# Designing a minibinder against a Halomonas HEPN domain protein

A phenylalanine on one helix of the RiboL-PSP-HEPN domain-containing protein from Halomonas lies amid the site studied here, a largely nonpolar surface bordered by charged side chains. The binder is a helical protein of 87 residues. Every structure and outcome described below is a computed prediction, and none is a measurement.

Target sequence: MTSSLKDKLLNLTSARYKHLLLAMSTFKESEDALGTLLRVHLTTEGILEELIRLVFEEKSEPILSLDLRYHQKLELVSKLEIEKDWSLMPDYIVGSLRKLNKLRNQLAHSLDASITNDQVIELFMGIEQVYDDMNIASINTILKRYAFFILGSMLLKFEEIDDDAE

Starting binder: MDLKEIIEKIDELMDALDELDEEADDDEDSEEIAKEAEKIYKALKKLLEEYEKFLEENGKDENAMPNVVLYILFYYLMMKAKKLIYR

Predicted complex (target, then binder):
């Protein structure tokens, strides 16, 4: 392992990102689809909170103490820019996270709620397709892929912000 | 493929992608950069499949902390390549 890769791995396991990585490690293959959806929702909410911490720094604590709901955090993050015309979160990710939150809320109101492959594949609509087998993958596989995709995409954004700040 | 070989390939692809990203800052021929980025993207996708196979063959929990970090690194690198493909 070269020093470049070693440095990248040390950065990814840094205190800033560690809790997001730990959230990803809680996924279990034996968990039902609803449980997996709730973990994805919680994990992505953590990403929103970390973006708020990045932008507002010491002022983020009063903001986060308001117990904002998922959609409120998403709306706040969607309107933030690092610099003019350099959005904190790309529109296609914002759109996808809105769909995730809507799906989670719909299923939370039904005692017999079930998740279909079409519902979870829709989370990728407008997102560049990474996988060729989405129509035959299990719901849990699709949801896990979605969480990895969102986190990986946002880690790229976090790194771009850190590189500019030096 | 064993883990050492997978890690060495990740390192090679990451270095290639970083070099390509630097070229994109100054390059006026974005078509060539997109072609090279697509090659790297496809190589990363194939390597991710080898990593998944390695985990399965060795009974490794893909959600365990060390393995999750490599999964995230794969998605990060693939998205970085996609950014260069569709500049």

In the starting model, the binder's third helix lies across the target's Phe148 and its neighbours. Its first helix meets the target's N-terminus, and its second helix and the following loop add peripheral contacts. Each variant is built on, and compared with, the best design so far, called the template.

## 1. Position 14

With leucine in place of Met14, in the binder's first helix, the modelled interface improves. Methionine rests against the target's Ser4, Leu5 and Lys8, and leucine keeps the latter two, while the binder's Ile10 gains contact with Leu5. A less flexible hydrophobic side chain may settle more readily here. The edit enters the template.

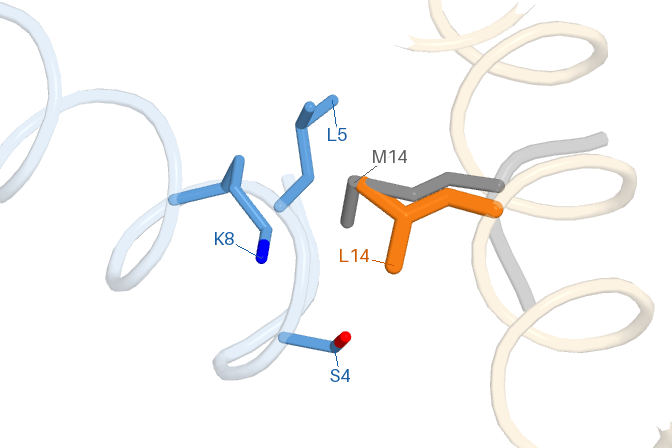
Leucine in place of Met14, with the old side chain in gray, the new one in orange and the target's Ser4, Leu5 and Lys8 in blue. These views use one predicted model apiece and draw its polar contacts as dashes; the description keeps to bonds found in a majority of the models.

## 2. Positions 49 and 71

Lysine in place of Glu49, together with phenylalanine in place of Tyr71, is expected to help. Phe71, in the third helix, loses tyrosine's hydrogen bond to the target's Arg145 but still lies against Arg145 and Phe148. Lys49, in the second helix, only grazes the target's Asp132 and Asp133, though its charge suits them better than glutamate's. Neither edit can be credited alone, and both are kept.

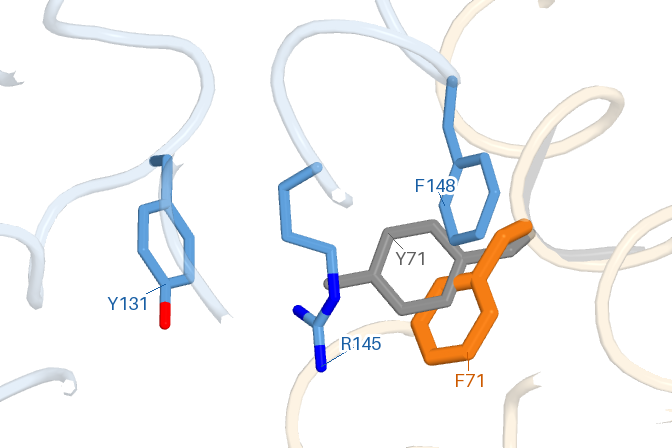
Phenylalanine in place of Tyr71, beside the target's Tyr131, Arg145 and Phe148.

## 3. Positions 18 and 22

Alanine in place of both Asp18 and Glu22 leaves the modelled interface about as good as before. Neither first-helix position holds a steady contact with the target before or after, which plausibly explains the indifference. The template is unchanged.

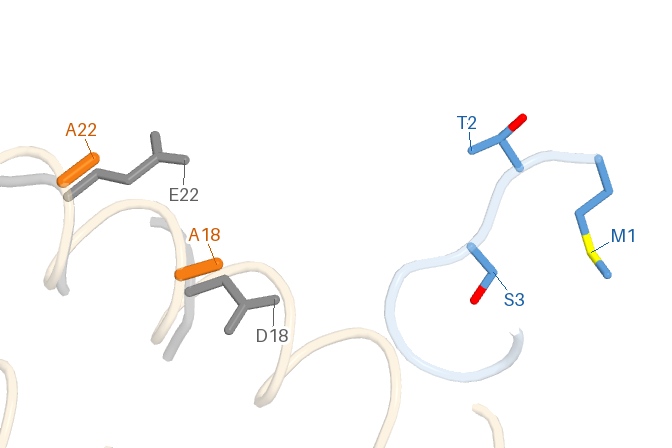
Alanine in place of Asp18 and Glu22, with the target's Met1, Thr2 and Ser3.

## 4. Positions 14, 63 and 80

The modelled interface deteriorates sharply with valine in place of Leu14, lysine in place of Asn63 and tyrosine in place of Lys80. No reliable binding arrangement emerges, so only the old contacts can be read. Leu14 covers the target's N-terminal helix, the loop residue Asn63 hydrogen-bonds to the backbone of the target's Phe27, and Lys80 touches the target's Leu156. With all three disturbed, the cause cannot be assigned.

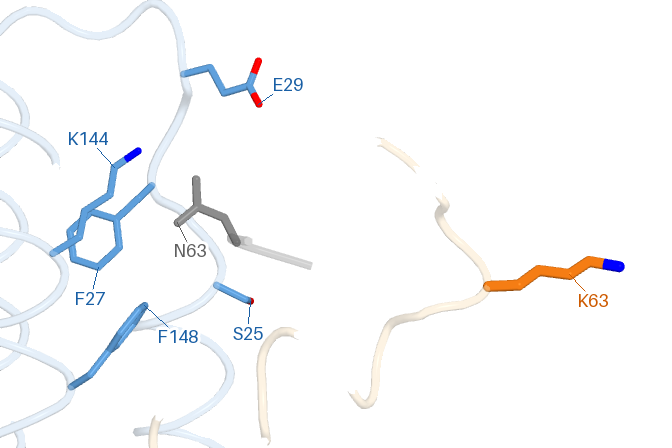
Lysine in place of Asn63, laid onto the template's pose near the target's Ser25, Phe27 and Lys144.

## 5. Positions 52, 63 and 68

Lysine in place of Glu52, leucine in place of Asn63 and proline in place of Val68 are together expected to hurt badly. Lys52 gains a salt bridge to the target's Asp133 but faces the like charge of Arg145, glutamate's former partner. Leu63 loses the hydrogen bond to the target's backbone. Pro68 keeps the target's Phe148 but releases Met24, and may also strain the third helix. Any of these could contribute.

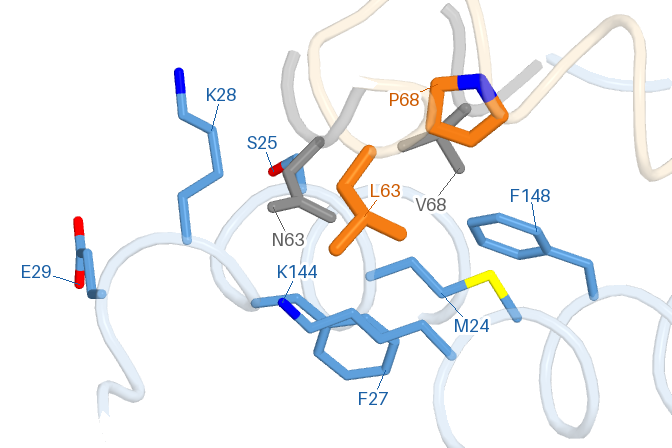
Leucine in place of Asn63 and proline in place of Val68, near the target's Met24, Phe27, Lys144 and Phe148.

## 6. Position 69

With lysine in place of Val69, the modelled interface deteriorates. Valine, in the third helix, touches the target's Leu12 and Thr13, whereas lysine retains only Thr13. The likely cost is a charged group replacing compact hydrophobic packing.

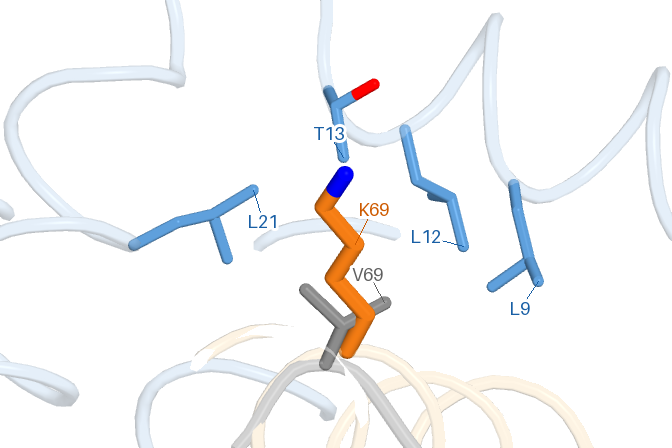
Lysine in place of Val69, among the target's Leu9, Leu12, Thr13 and Leu21.

## 7. Positions 18 and 52

Glutamate in place of Asp18 and isoleucine in place of Glu52 yield a better modelled interface. The longer acid at 18 reaches a hydrogen bond with the target's Ser4. Ile52, in the second helix, gives up the salt bridge to the target's Arg145 but still leans on that side chain, and no longer puts a negative charge near the target's Asp133. Either change may account for the gain, and both are carried forward.

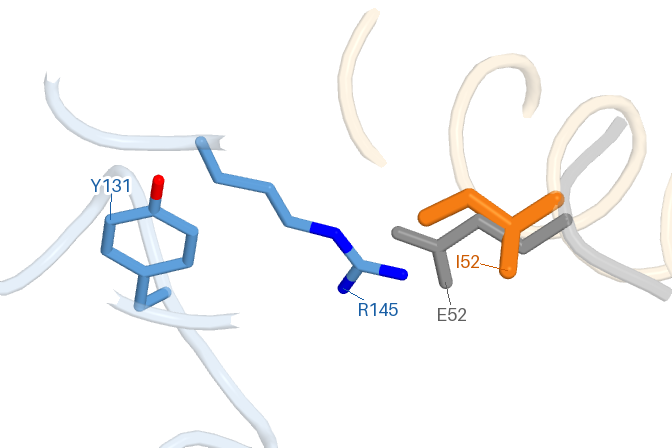
Isoleucine in place of Glu52, beside the target's Tyr131 and Arg145.

## 8. Position 75

Isoleucine in place of Tyr75 is expected to hurt considerably. The tyrosine, midway along the third helix, spans the target's Val130, Phe148 and Phe149. Isoleucine reaches only Phe149 and Gly152, and several contacts elsewhere rearrange. Hydrophobicity alone seems insufficient here, where a broad ring can meet both phenylalanines.

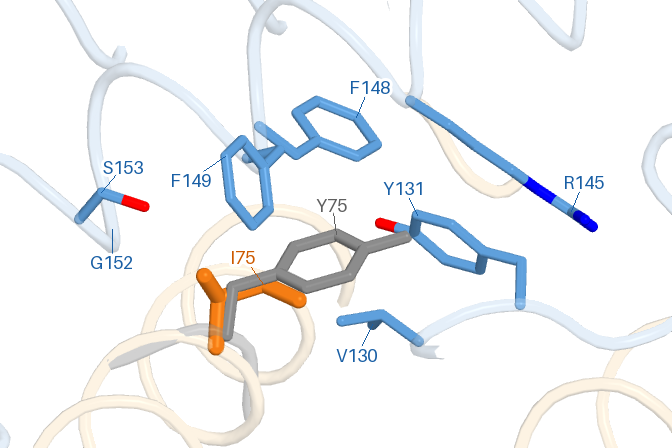
Isoleucine in place of Tyr75, with the target's Val130, Phe148, Phe149 and Gly152.

## 9. Positions 52 and 76

A large deterioration of the modelled interface follows from aspartate in place of Ile52 and asparagine in place of Tyr76. Asp52 restores a salt bridge to the target's Arg145. Asn76, in the third helix, hydrogen-bonds to the target's Lys8 and the backbone of Gly152, but loses tyrosine's packing against Leu155 and Leu156 and its bond to Glu159. The missing ring is a plausible cause, although it is not tested alone.

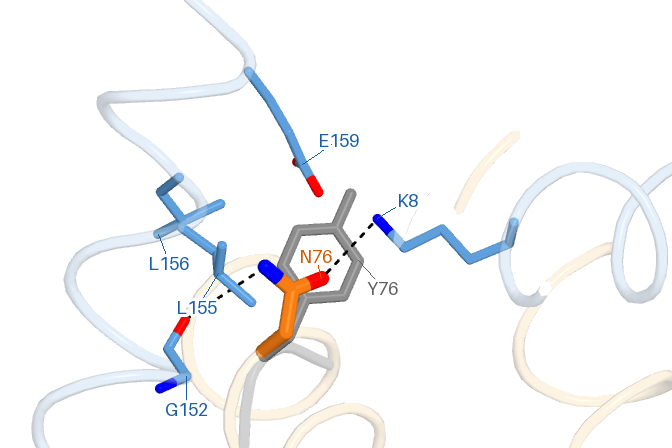
Asparagine in place of Tyr76, facing the target's Lys8, Gly152, Leu155, Leu156 and Glu159.

## 10. Position 68

Threonine in place of Val68 is expected to hurt. The two are similar in shape and both touch the target's Phe148, but threonine brings a hydroxyl to a nonpolar contact, which probably costs solvation. The binder's nearby Asn63 also loses its hydrogen bond to the backbone of the target's Phe27.

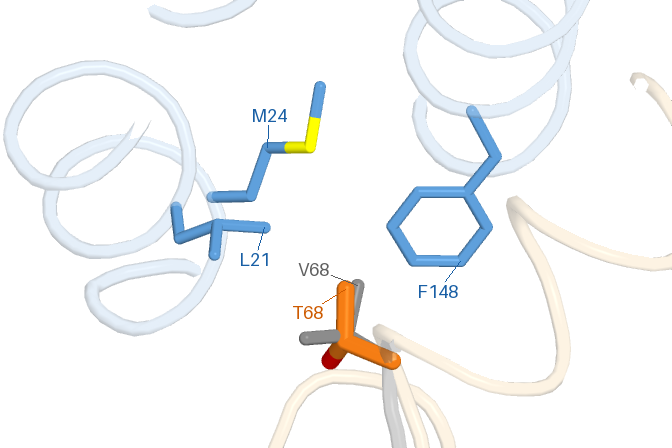
Threonine in place of Val68, near the target's Leu21, Met24 and Phe148.

## 11. Positions 64 and 68

When proline in place of Ala64 accompanies threonine in place of Val68, the modelled interface again deteriorates. Loop position 64 merely brushes the target's Ser25 with either residue. Thr68 stays on the target's Phe148, while the binder's Val69 loses the target's Thr13. Stiffening the loop apparently does not offset the threonine.

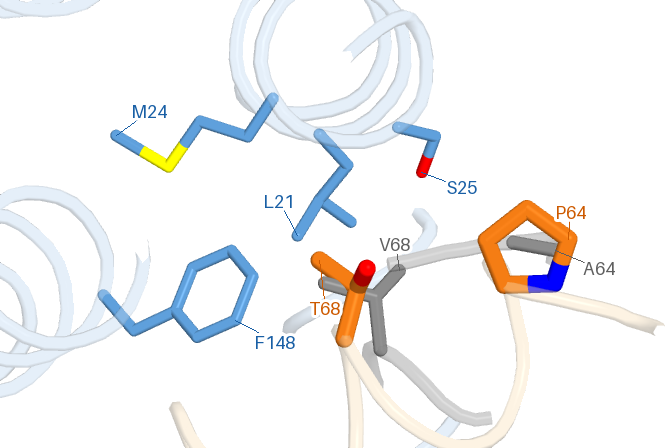
Threonine in place of Val68 and proline in place of Ala64, with the target's Met24, Ser25 and Phe148.

## 12. Position 63

Leucine in place of Asn63, this time alone, is expected to hurt greatly. In the current template, asparagine hydrogen-bonds to the target's backbone at Met24, Ser25 and Phe27. Leucine touches the target's Phe27, Lys28 and Lys144, but its side chain cannot form such bonds. The amide thus appears to anchor the loop, and its loss may have contributed to variants 4 and 5.

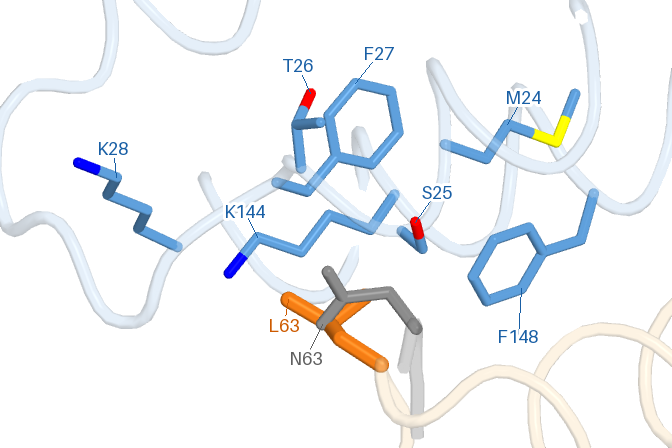
Leucine in place of Asn63, beside the target's Met24, Ser25, Phe27, Lys28 and Lys144.

## 13. Positions 4, 11 and 48

The modelled interface improves with glutamate in place of Lys4, serine in place of Asp11 and lysine in place of Leu48. Binder position 4 has no lasting target contact either way. Ser11, in the first helix, makes fewer contacts than aspartate but still hydrogen-bonds to the target's Thr2 and touches Leu5. Lys48, in the second helix, forms a salt bridge with the target's Asp133, where leucine had no steady partner. That bridge is an attractive but unproven explanation. All three edits join the template.

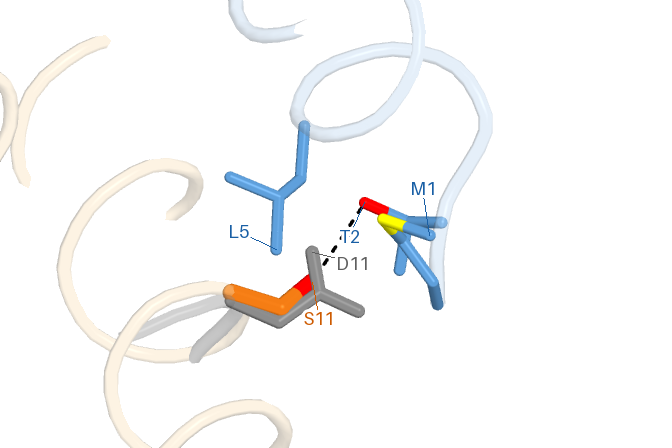
Serine in place of Asp11, with the target's Met1, Thr2 and Leu5.

## 14. Positions 48, 71 and 82

Proline in place of Lys48, tyrosine in place of Phe71 and arginine in place of Lys82 make the modelled interface much worse. Pro48 exchanges the bridge to the target's Asp133 for contact with Val130 and Tyr131, and may distort the second helix. The binder's Lys45 also loses its bridge to the target's Asp132. Tyr71 keeps the target's Phe148 but not Arg145, and Arg82 meets the target's Ile127. The edits' separate effects remain unknown.

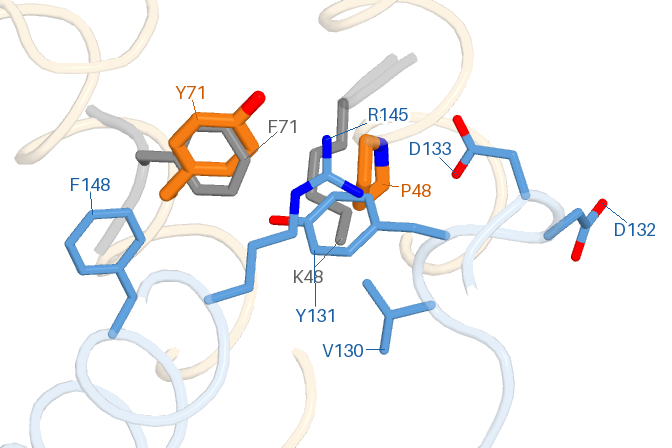
Tyrosine in place of Phe71 and proline in place of Lys48, near the target's Tyr131, Asp133, Arg145 and Phe148.

## 15. Positions 41, 73 and 75

Asparagine in place of Tyr41, valine in place of Leu73 and glutamine in place of Tyr75 are expected to hurt severely. The prediction finds no dependable placement for the binder. In the template, Tyr41 and Leu73 only skim the target, whereas Tyr75 sits against the target's Phe148 and Phe149. Given variant 8, losing this ring is the leading suspect, though the other edits could disturb the binder's own packing.

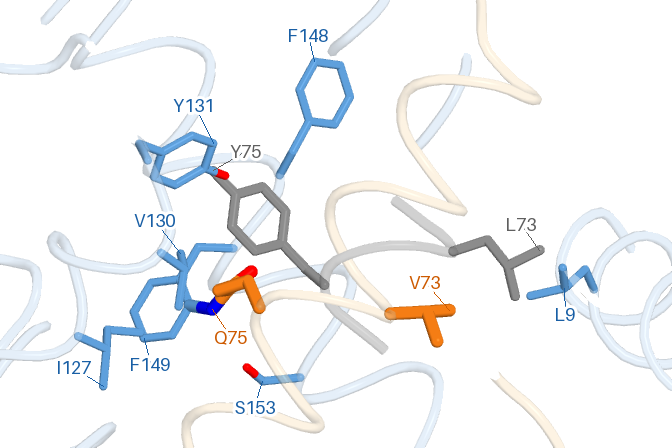
Glutamine in place of Tyr75 and valine in place of Leu73, with the target's Leu9, Phe148 and Phe149.

## 16. Position 82

With isoleucine in place of Lys82, late in the third helix, the modelled interface deteriorates. Both residues make only glancing contact near the target's Gln129. The binder's Ile52 loses the target's Arg145 while other contacts appear, so the contacts offer no clear explanation.

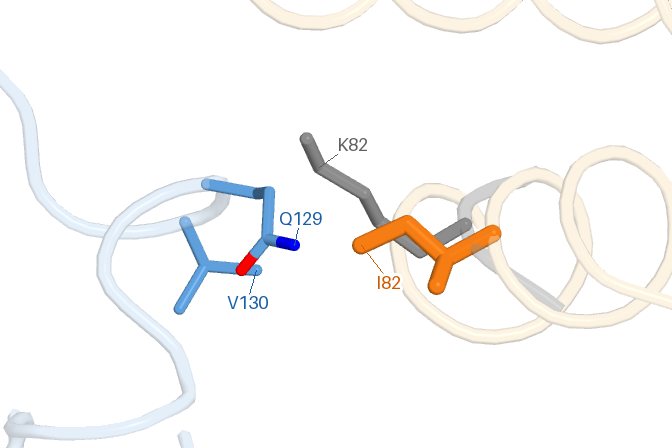
Isoleucine in place of Lys82, beside the target's Gln129 and Val130.

## 17. Positions 62 and 72

Leucine in place of Glu62, combined with alanine in place of Ile72, is expected to hurt substantially. The loop loses its salt bridge to the target's Arg145, and Leu62 finds no steady partner. Ile72, in the third helix, fits among the target's Leu12, Phe148 and Leu151, of which alanine reaches only Phe148. Both the lost charge pair and the underfilled pocket could matter.

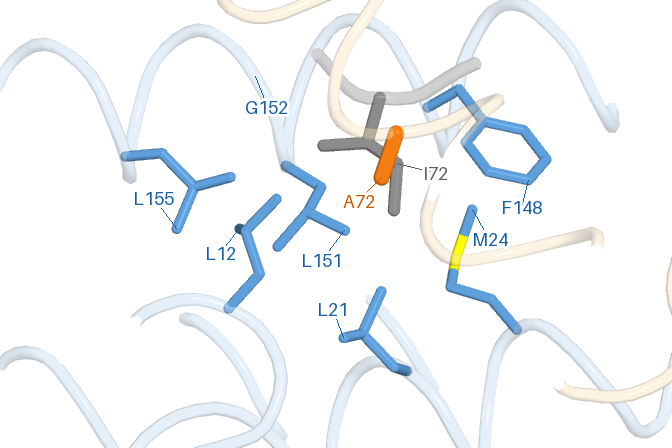
Alanine in place of Ile72, among the target's Leu12, Phe148 and Leu151.

## 18. Position 72

Aspartate in place of Ile72 is expected to hurt drastically. The model no longer settles on a credible complex. Occupying isoleucine's position would bury a carboxylate among the target's Leu12, Phe148 and Leu151. Together with the alanine variant, this suggests a need for nonpolar bulk.

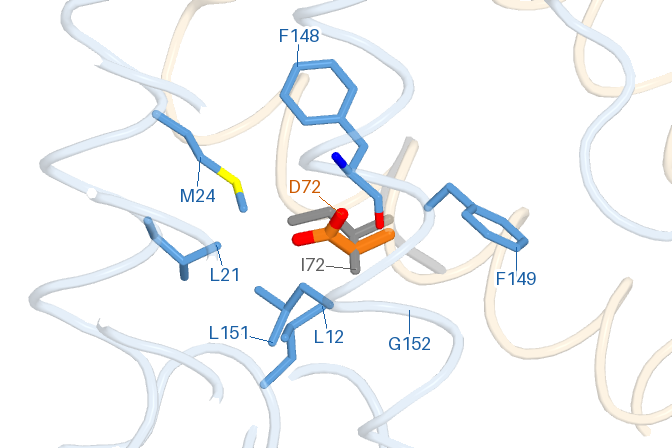
Aspartate in place of Ile72, laid onto the template's pose among the target's Leu12, Phe148 and Leu151.

## What the target wants from a binder

The best design overall is variant 13, which also carries the edits of variants 1, 2 and 7. Its modelled interface is confidently predicted and far better than the starting one.

Final binder: MDLEEIIEKISELLDALEELDEEADDDEDSEEIAKEAEKIYKALKKLKKEYIKFLEENGKDENAMPNVVLFILFYYLMMKAKKLIYR

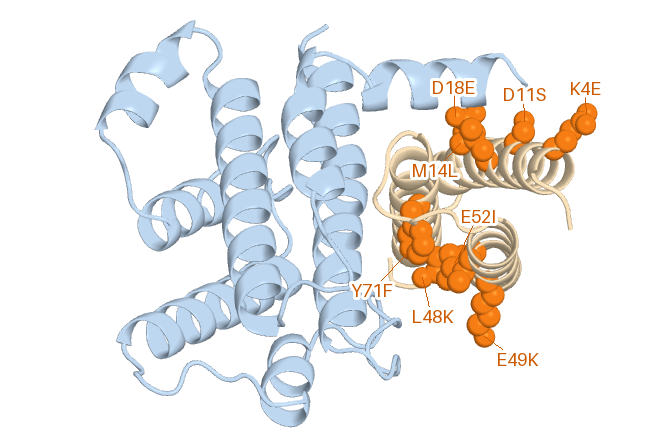
The final complex, with the target in pale blue, the binder in pale orange and side chains that differ from the start as orange spheres.

The predictions favor a hydrophobic third helix centred on the target's Phe148. On the binder, this means compact nonpolar residues at 68 and 69, a bulky aliphatic one at 72 and an aromatic ring at 75. Phe71 and Tyr76 also belong to this face, the latter bonding to the target's Lys8 and Glu159, although their edits are tested only in combination. In the first helix, leucine is preferred to methionine at 14.

Around this core, the models favor asparagine at binder position 63 to hydrogen-bond with the target's backbone. The best design also pairs its Lys45 and Lys48 with the target's Asp132 and Asp133, its Glu62 with Arg145 and its Lys83 with Glu160, and keeps position 52 uncharged. These features are not tested individually.

The predictions argue against polar or charged side chains at 68, 69 and 72, against removing the ring at 75 or the amide at 63, and against isoleucine at 82. More tentatively, they disfavor shrinking Tyr76 or putting proline in the contacting helices.